Scientist: The target is an anti-sigma factor antagonist from Saccharothrix, possibly just one domain of it: MDDRLNRGGPVRIETTVVGDAVVVCVAGDVDMAPACSPRNEVLGRLDARPSALVVDLSEVTFFGSPGISALVAASQKAERLGVRFAVVADQRAVLRPLQVTGVASTLDVYASRADALDARPGVPAPGSGS

The starting design is a 90-residue minibinder: SLEKFRDRIIDEMERQYPGTRFIIVDQVVDEDGIMHVVLVAEGDPRIPFVRIVVEPDGDQLIAYAIIEMVDDNGKPFQDYVILRQPKNAN

In silico complex, binder last:
């Protein structure tokens, strides 16, 4: 047995469509050894240019470096494509890594999927010009 | 201890960056018991510096390494190493 004593559940990814938004739900431990890749799923779904892409991390139990890197890459790609990108997390397992790495300041993080899907540019955002 | 776990994440960084040594140049434990470490990389000019944060989280210790890098075009980017271990490692 190696030094990784907290094994948690294997990563699981489910993607659903809610209206014209895509929601990618990730559960379990996002660490160095997953068989499936949240990064590849999220980046792939952005190619279709949905109205929004929501990454729901509320069932994640450990959020390691592959997860951080995936969110950074997805945020940058979403910006290039003009797709609204939102993250759902309310637990320390996700929020603390985002805070410590400084990545949280570059993301729109919501406490719930409902908040992320309900967010509209005119309500929470600064006024839009032309 | 925090220092032993800090040394584990340094070892992991050296495994991911073979030929590079990471040398501690500053370290402090703040009032919340969180350890902050600054390191320089010897042997890889793409890595100007690294920050490590080590903290308790429930019954675990978690370490975050933020590796500041530059690519071949001089553009900055970051790499990350994150480790955890139980406070009682058996």
């Amino acid at each position: 047995m190696d030094d990784r004593l907290n094994r948690g559940g294997p990563v699981r990814i489910e993607t659903t469509v809610v209206g014209d938004a895509v929601v990618v739900c990730v559960a379990g431990d996002v660490d160095m050894a997953p068989a499936c890749s949240p990064r590849n799923e999220v980046l792939g779904r952005l190619d279709a240019r949905p109205s929004a892409l929501v990454v729901d991390l509320s069932e994640v139990t450990f959020f390691g470096s592959p997860g951080i890197s995936a969110l950074v890459a997805a945020s940058q790609k979403a910006e290039r494509l003009g797709v609204r990108f939102a993250v759902v997390a309310d637990q320390r397992a996700v929020l603390r890594p985002l805070q410590v790495t400084g990545v949280a300041s570059t993301l729109d993080v919501y406490a719930s999927r409902a908040d992320a899907l309900d967010a509209r540019p005119g309500v929470p955002a600064p006024g839009s010009g032309s | 201890s925090l220092e032993k776990f800090r040394d584990r994440i340094i070892d992991e960084m050296e495994r991911q960056y073979p030929g590079t040594r990471f040398i501690i140049v500053d370290q402090v434990v703040d009032e919340d018991g969180i350890m902050h470490v600054v390191l320089v990389a010897e042997g890889d000019p793409r890595i100007p510096f690294v920050r490590i944060v080590v903290e308790p989280d429930g019954d675990q210790l978690i370490a975050y390494a933020i590796i500041e890098m530059v690519d071949d075009n001089g553009k900055p980017f970051q790499d990350y190493v994150i480790l955890r271990q139980p406070k009682n490692a058996n």

What does the site look like?

Colleague: The target's helices supply nonpolar Ile68, Val72, Pro97, Val100 and Val103, polar Asn6, Ser65, Ser69 and Thr101, and positively charged Arg92 and Arg96. Its loops add Asp29, Asp31, Phe62 and Gly64. The binder faces them with strands 3, 4 and 5. Every structure here, and every gain, loss or tie, is computed rather than measured.

Scientist: Each variant is compared with the parent, the best binder design so far. Take Val53Tyr, on strand 3, where the valine rests against target Val100.

Colleague: Predicted binding is weaker. Tyrosine still meets Val100, and binder Ile62 picks up target Phe62, so the contacts don't explain the loss. The spot may suit a compact side chain.

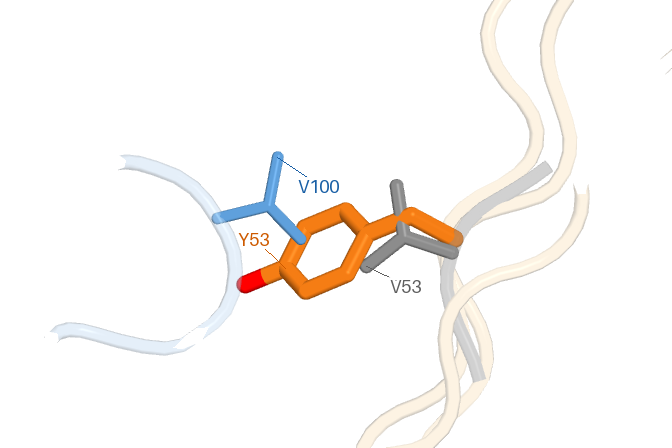
Val53Tyr beside target Val100, with the old side chain gray, the new one orange and target residues blue. Dashes in these pictures mark polar contacts in a single prediction; the text follows the consensus of the predictions, so the two can differ.

Scientist: What about Val81Met+Pro86Val, on strand 5? Val81 grazes target Ser65, and Pro86 has no lasting contact.

Colleague: Predicted binding is essentially unchanged, so the parent stays. Methionine also just grazes Ser65 and Val86 stays clear, leaving the interface much as it was.

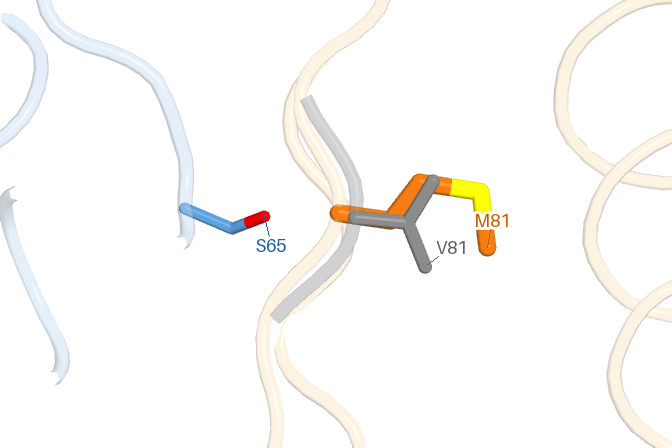
Val81Met near target Ser65.

Scientist: On the same strand, Tyr80 lies against target Ile68, Thr101 and Val103. How does Tyr80Phe+Val81Ile fare?

Colleague: It is predicted to bind better and becomes the parent. Phe80 keeps those contacts, and its backbone hydrogen-bonds to target Ser65, which Ile81 only brushes. Shedding a hydroxyl plausibly suits this largely nonpolar patch, though either replacement could contribute.

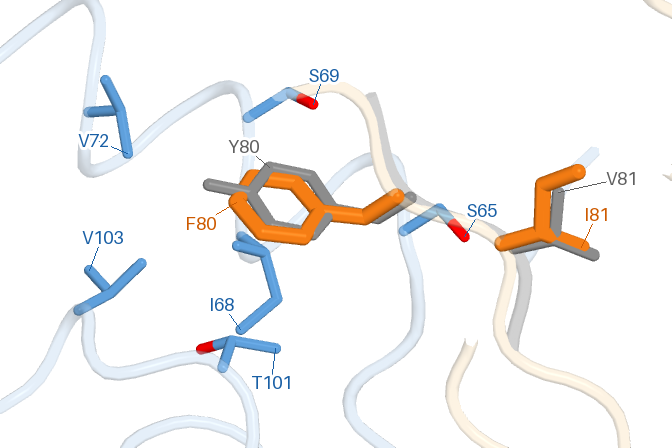
Tyr80Phe+Val81Ile with target Ser65, Ile68, Thr101 and Val103.

Scientist: On strand 3, Glu55 forms salt bridges with target Arg92 and Arg96 and leans on the latter, while Asp57 pairs with Arg92. What does Glu55Tyr+Asp57Trp do?

Colleague: The model makes it far less likely to bind and finds no reliable arrangement for the complex. Two bulky rings replace both acids facing the arginines, so lost charge pairing or crowding could be responsible.

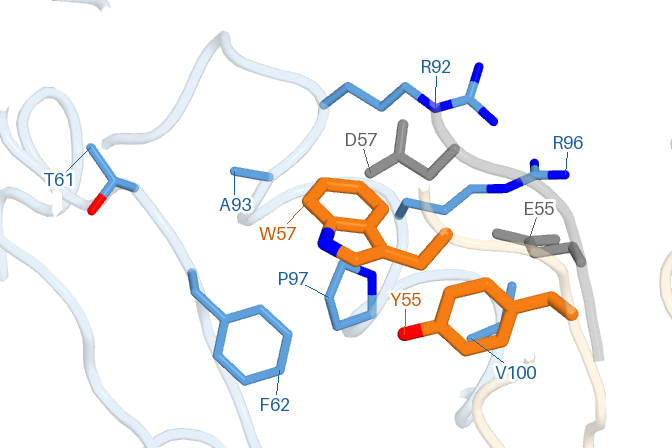
Glu55Tyr+Asp57Trp near target Arg92 and Arg96.

Scientist: And Arg51Ile+Phe80Gln? Arg51, on strand 3, skims target Val100, while Phe80 covers Ile68, Thr101 and Val103.

Colleague: Predicted binding is much weaker, and the binder's placement is uncertain. A polar amide probably substitutes poorly for a ring on that patch, but losing Arg51 may matter too.

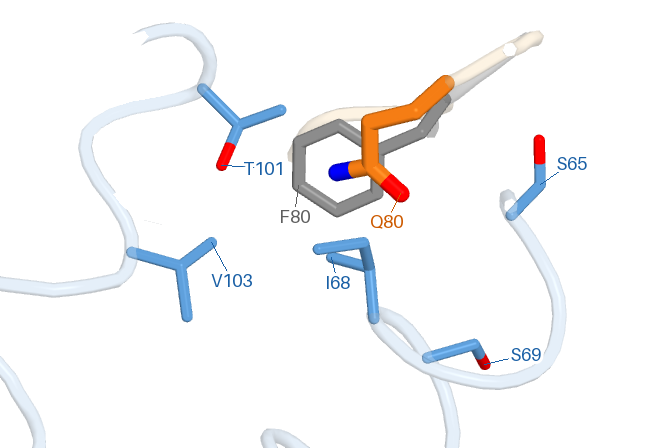
Phe80Gln with target Ile68, Thr101 and Val103.

Scientist: On strand 4, binder Tyr64 sits against target Pro97 and Val100, and Ile66 against Thr101. What happens with Tyr64Trp+Ile66Glu?

Colleague: This is expected to be a far weaker binder, with no dependable pose. Glutamate may bury an unpaired charge, and tryptophan may be too large; the two effects can't be separated.

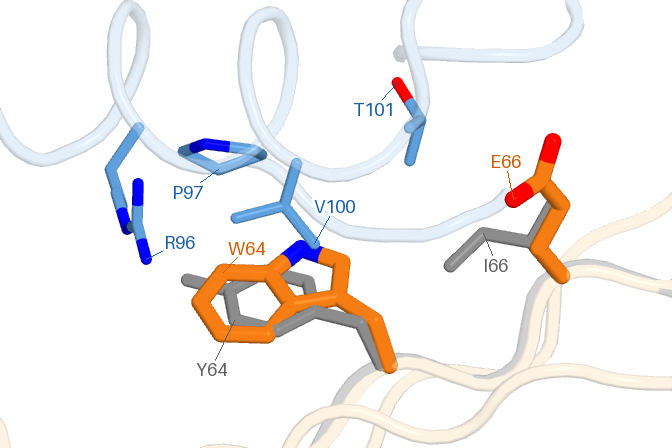
Tyr64Trp+Ile66Glu laid onto the parent's pose, near target Pro97, Val100 and Thr101.

Scientist: Consider Glu55Asp+Phe80Tyr, changing the acid that bridges both target arginines and the ring on the Ile68 patch.

Colleague: It is predicted to bind worse. Asp55 keeps both salt bridges but no longer lies along Arg96. Tyr80 keeps the patch contacts but lacks the backbone hydrogen bond to Ser65. The shorter acid, the added hydroxyl or both could be at fault.

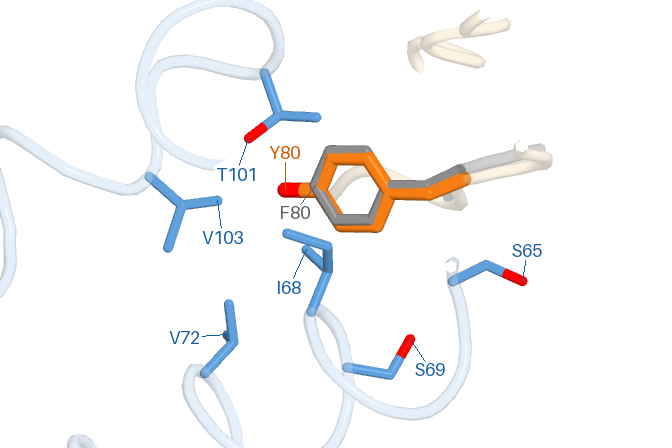
Phe80Tyr with target Ser65, Ile68, Thr101 and Val103.

Scientist: What of Asp26Ser, on strand 1, where the aspartate has no regular contact with the target?

Colleague: Predicted binding is weaker. Serine makes no steady contact either, so the interface offers no explanation. An effect on the binder's own fold or charge is possible.

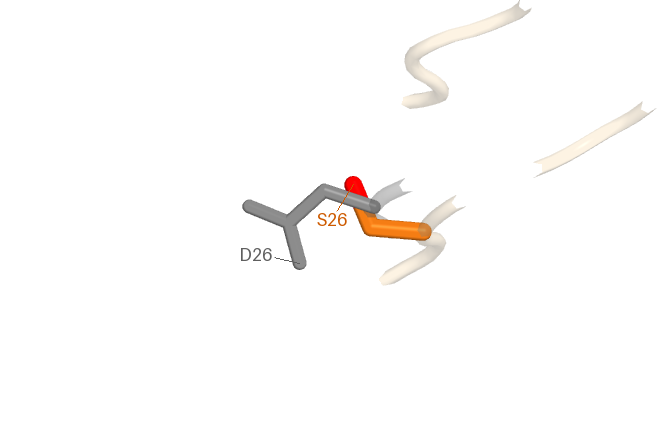
Asp26Ser, with no target residue close enough to be drawn.

Scientist: Glu55Gln swaps the acid that pairs with target Arg92 and Arg96 for an amide of similar size. What follows?

Colleague: Binding becomes much less likely, by the model. Gln55 still lies along Arg96 and hydrogen-bonds to it, and binder Asp57 gains packing against Arg92, but both salt bridges from position 55 are gone. With shape nearly constant, this points to the negative charge.

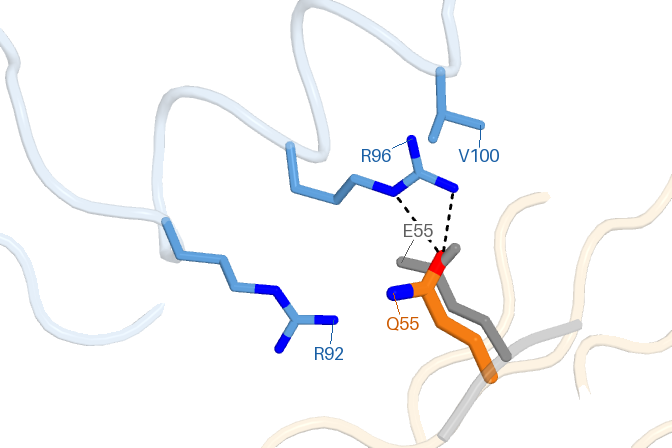
Glu55Gln with target Arg92, Arg96 and Val100.

Scientist: How about Ile66Thr+Phe80Tyr? Both original residues touch target Thr101, and Phe80 also reaches Ile68 and Val103.

Colleague: The variant is expected to be a weaker binder. Thr66 only skims Val100 and Thr101, while Tyr80 again keeps its packing without the backbone bond to Ser65. Thinner coverage of Thr101 or extra polarity at either position may be the cost.

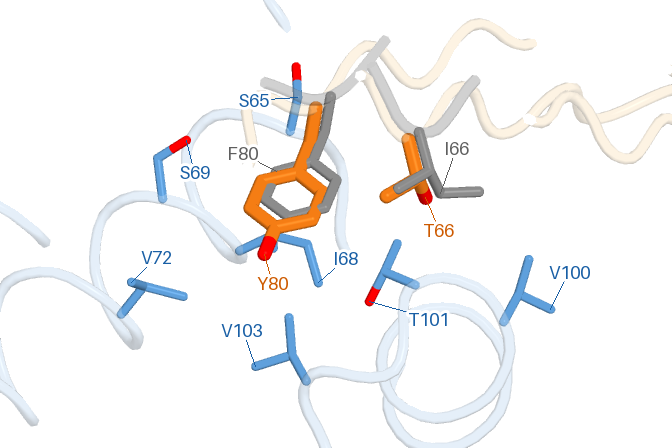
Ile66Thr+Phe80Tyr with target Ile68, Val100, Thr101 and Val103.

Scientist: And Tyr64Arg alone, replacing the binder's ring against target Pro97 and Val100?

Colleague: It is predicted to bind far worse, and no convincing complex emerges. A flat ring suits those nonpolar side chains, whereas arginine is flexible and would bring positive charge near target Arg96. That probably makes it a poor match.

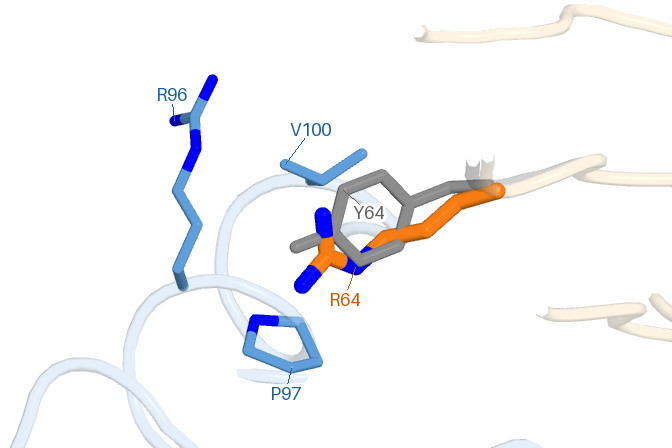
Tyr64Arg laid onto the parent's pose, near target Arg96, Pro97 and Val100.

Scientist: On strand 5, Ile82 contacts target Phe62, Gly64 and Ser65. What does Ile82Thr give?

Colleague: Stronger predicted binding, and this becomes the parent. Threonine gives up Phe62 but stays against Gly64 and Ser65 and hydrogen-bonds to the Ser65 backbone. A small branched residue with a hydroxyl seems to suit the accessible main chain there.

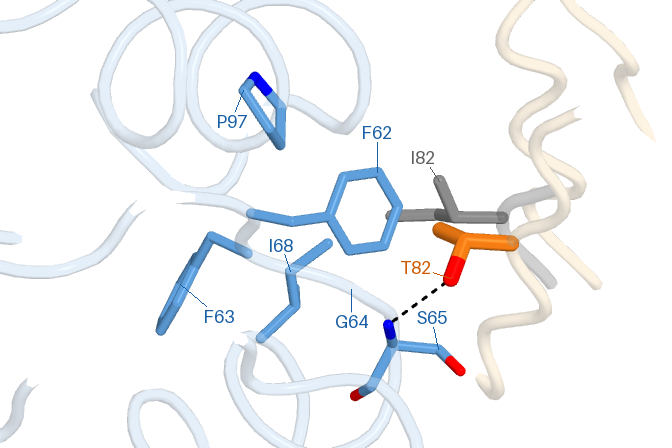
Ile82Thr with target Phe62, Gly64 and Ser65.

Scientist: Now Asp57Leu+Gln60Trp. Asp57 has its salt bridge to target Arg92, and Gln60, on strand 4, has no steady contact in this parent.

Colleague: The model rates it more likely to bind, so both replacements carry forward. Leu57 nestles against Arg92 and Arg96, and Trp60 brushes target Asn6. Neither position 57 nor binder Glu55 now forms a salt bridge with Arg92. Leucine packing against the arginines' carbon stems may outweigh that, although tryptophan's share is unknown.

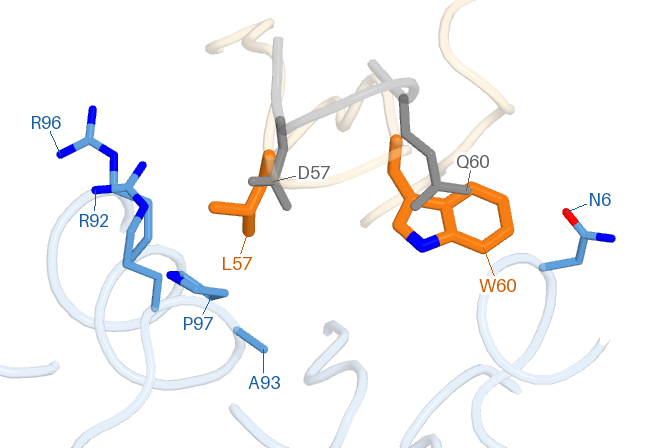
Asp57Leu+Gln60Trp with target Asn6, Arg92 and Arg96.

Scientist: What about Met13Leu+Thr82Ile? Met13, in helix 1, has no persistent target contact, and Thr82 meets target Gly64 and bonds to the Ser65 backbone.

Colleague: Predicted binding is much weaker. Ile82 touches Phe62 and Gly64 but loses Ser65, and binder Glu55 and Leu57 both stop packing against Arg96. This agrees with the earlier preference for threonine, though Leu13 might also disturb the fold.

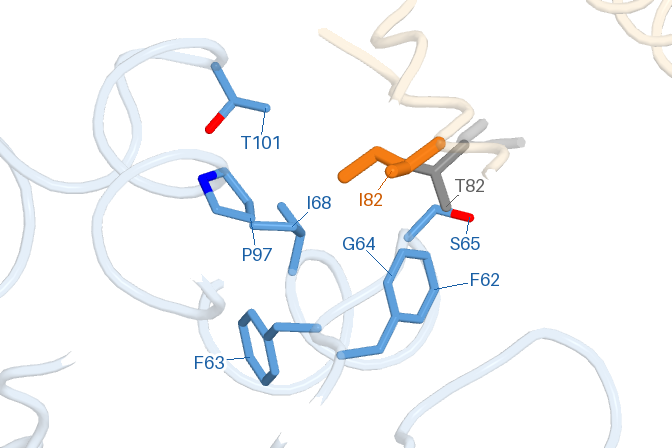
Thr82Ile with target Phe62, Gly64 and Ser65.

Scientist: Phe80 currently rests on target Ser65, Ile68, Thr101 and Val103. How does Phe80Trp compare?

Colleague: It is expected to be a weaker binder. Tryptophan retains Ile68, Thr101 and Val103 and reaches Ser69 and Val72, but leaves Ser65. The larger ring may sit less snugly despite its wider reach.

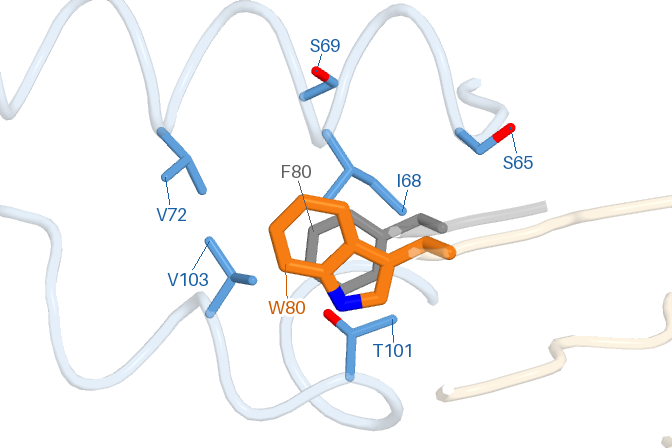
Phe80Trp with target Ser65, Ile68, Ser69, Val72, Thr101 and Val103.

Scientist: And Arg51Met+Phe80Leu? Arg51 lightly touches target Val100 and Thr101, and Phe80 fills that same patch by Ile68.

Colleague: This one is far less likely to bind, by the model, which cannot place it with confidence. Leucine may cover too little of the patch. However, this variant and the Phe80Gln one both remove Arg51, so neither proves that the ring is essential.

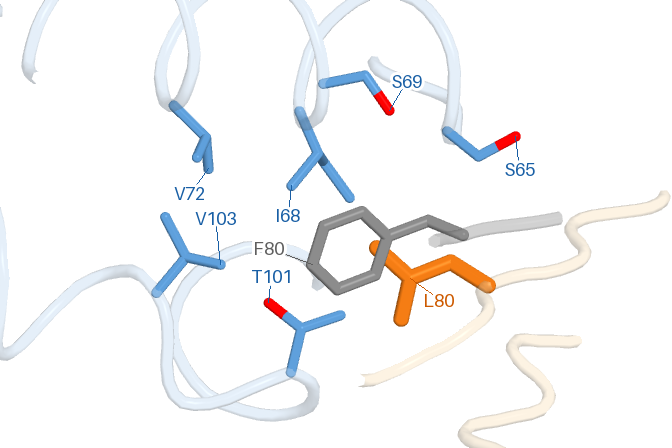
Phe80Leu with target Ser65, Ile68, Thr101 and Val103.

Scientist: Take Leu57Thr+Arg84Phe. Leu57 lies against target Arg92 and Arg96. Arg84, on strand 5, forms salt bridges with target Asp29 and Asp31 and rests on Phe62.

Colleague: Predicted binding is far weaker, with no trustworthy pose. Phenylalanine cannot pair with the aspartates, and threonine offers the arginines less nonpolar surface, so both regions may suffer.

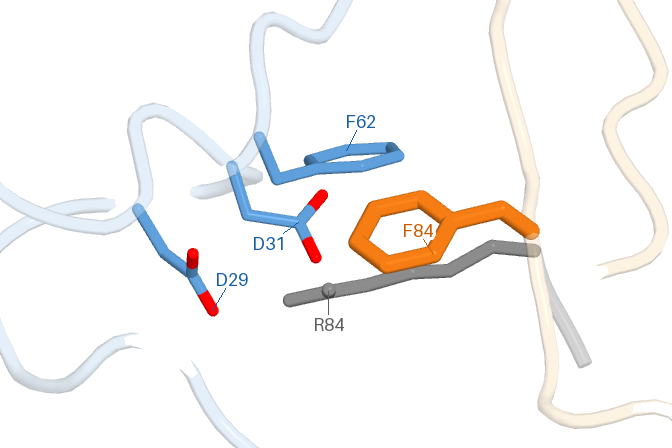
Arg84Phe laid onto the parent's pose, near target Asp29, Asp31 and Phe62.

Scientist: What does Arg84Gln do by itself, at that position facing the two target aspartates and Phe62?

Colleague: It is predicted to bind much worse, again without a settled complex. Glutamine is polar but shorter and uncharged, which suggests that this acidic loop needs arginine's charge and reach.

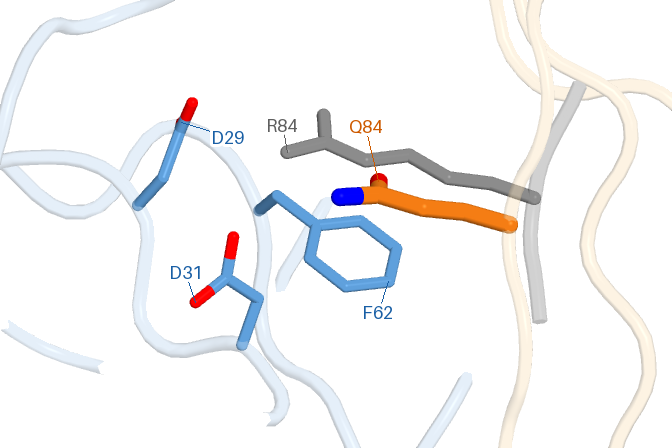
Arg84Gln with target Asp29, Asp31 and Phe62.

Scientist: And Val53Ala+Phe80Trp, with Val53 against target Val100 and Phe80 on the Ile68 patch?

Colleague: Predicted binding is weaker. Alanine hardly reaches Val100, and Trp80 again trades Ser65 for Ser69 and Val72. Tryptophan alone already lowers the prediction, so alanine's own cost is unclear.

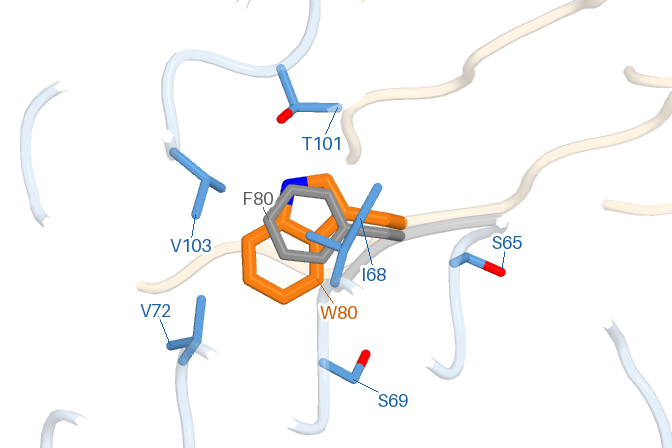
Phe80Trp with target Ile68, Ser69, Val72, Thr101 and Val103.

Scientist: Which design comes out best overall?

Colleague: The one carrying Asp57Leu+Gln60Trp+Tyr80Phe+Val81Ile+Ile82Thr. It is predicted to bind far better than the start, and its interface is modelled with confidence. Its sequence is: SLEKFRDRIIDEMERQYPGTRFIIVDQVVDEDGIMHVVLVAEGDPRIPFVRIVVEPLGDWLIAYAIIEMVDDNGKPFQDFITLRQPKNAN

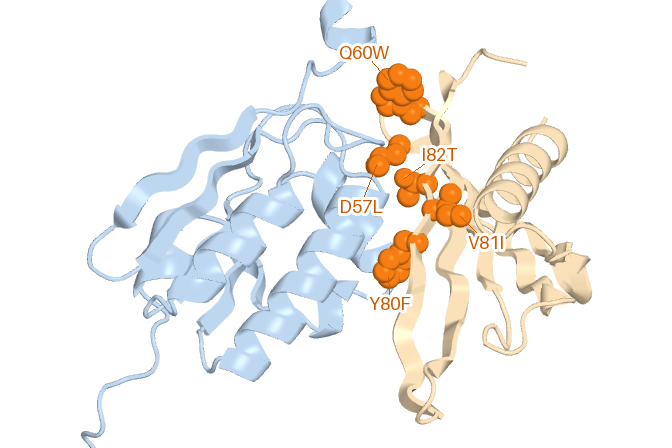
The whole final complex, with the target pale blue, the binder pale orange and side chains that differ from the start as orange spheres.

Scientist: So what does this target want from a binder?

Colleague: The predictions favor nonpolar packing flanked by matched charges. Binder Arg84 pairs with target Asp29 and Asp31, and binder Glu55 with target Arg96. For packing, they favor a compact valine at binder position 53 against Val100, tyrosine at 64 against Pro97 and Val100, and, less certainly, isoleucine at 66 against Thr101 and phenylalanine at 80 over Ile68, Thr101 and Val103. Binder Ile62 also meets target Phe62, though it goes untested.

Position 82 does best with threonine, whose hydroxyl can bond to the target's Ser65 backbone. Leucine at 57 appears to suit target Arg92 and Arg96, with the caveat that it arrives together with Trp60.

The predictions argue against neutralizing position 55 or 84, putting arginine at 64, or enlarging 53 to tyrosine or 80 to tryptophan. They also advise caution with polar replacements on the nonpolar patch and with changes to binder Arg51 and Asp26, which may matter despite having little or no contact with the target.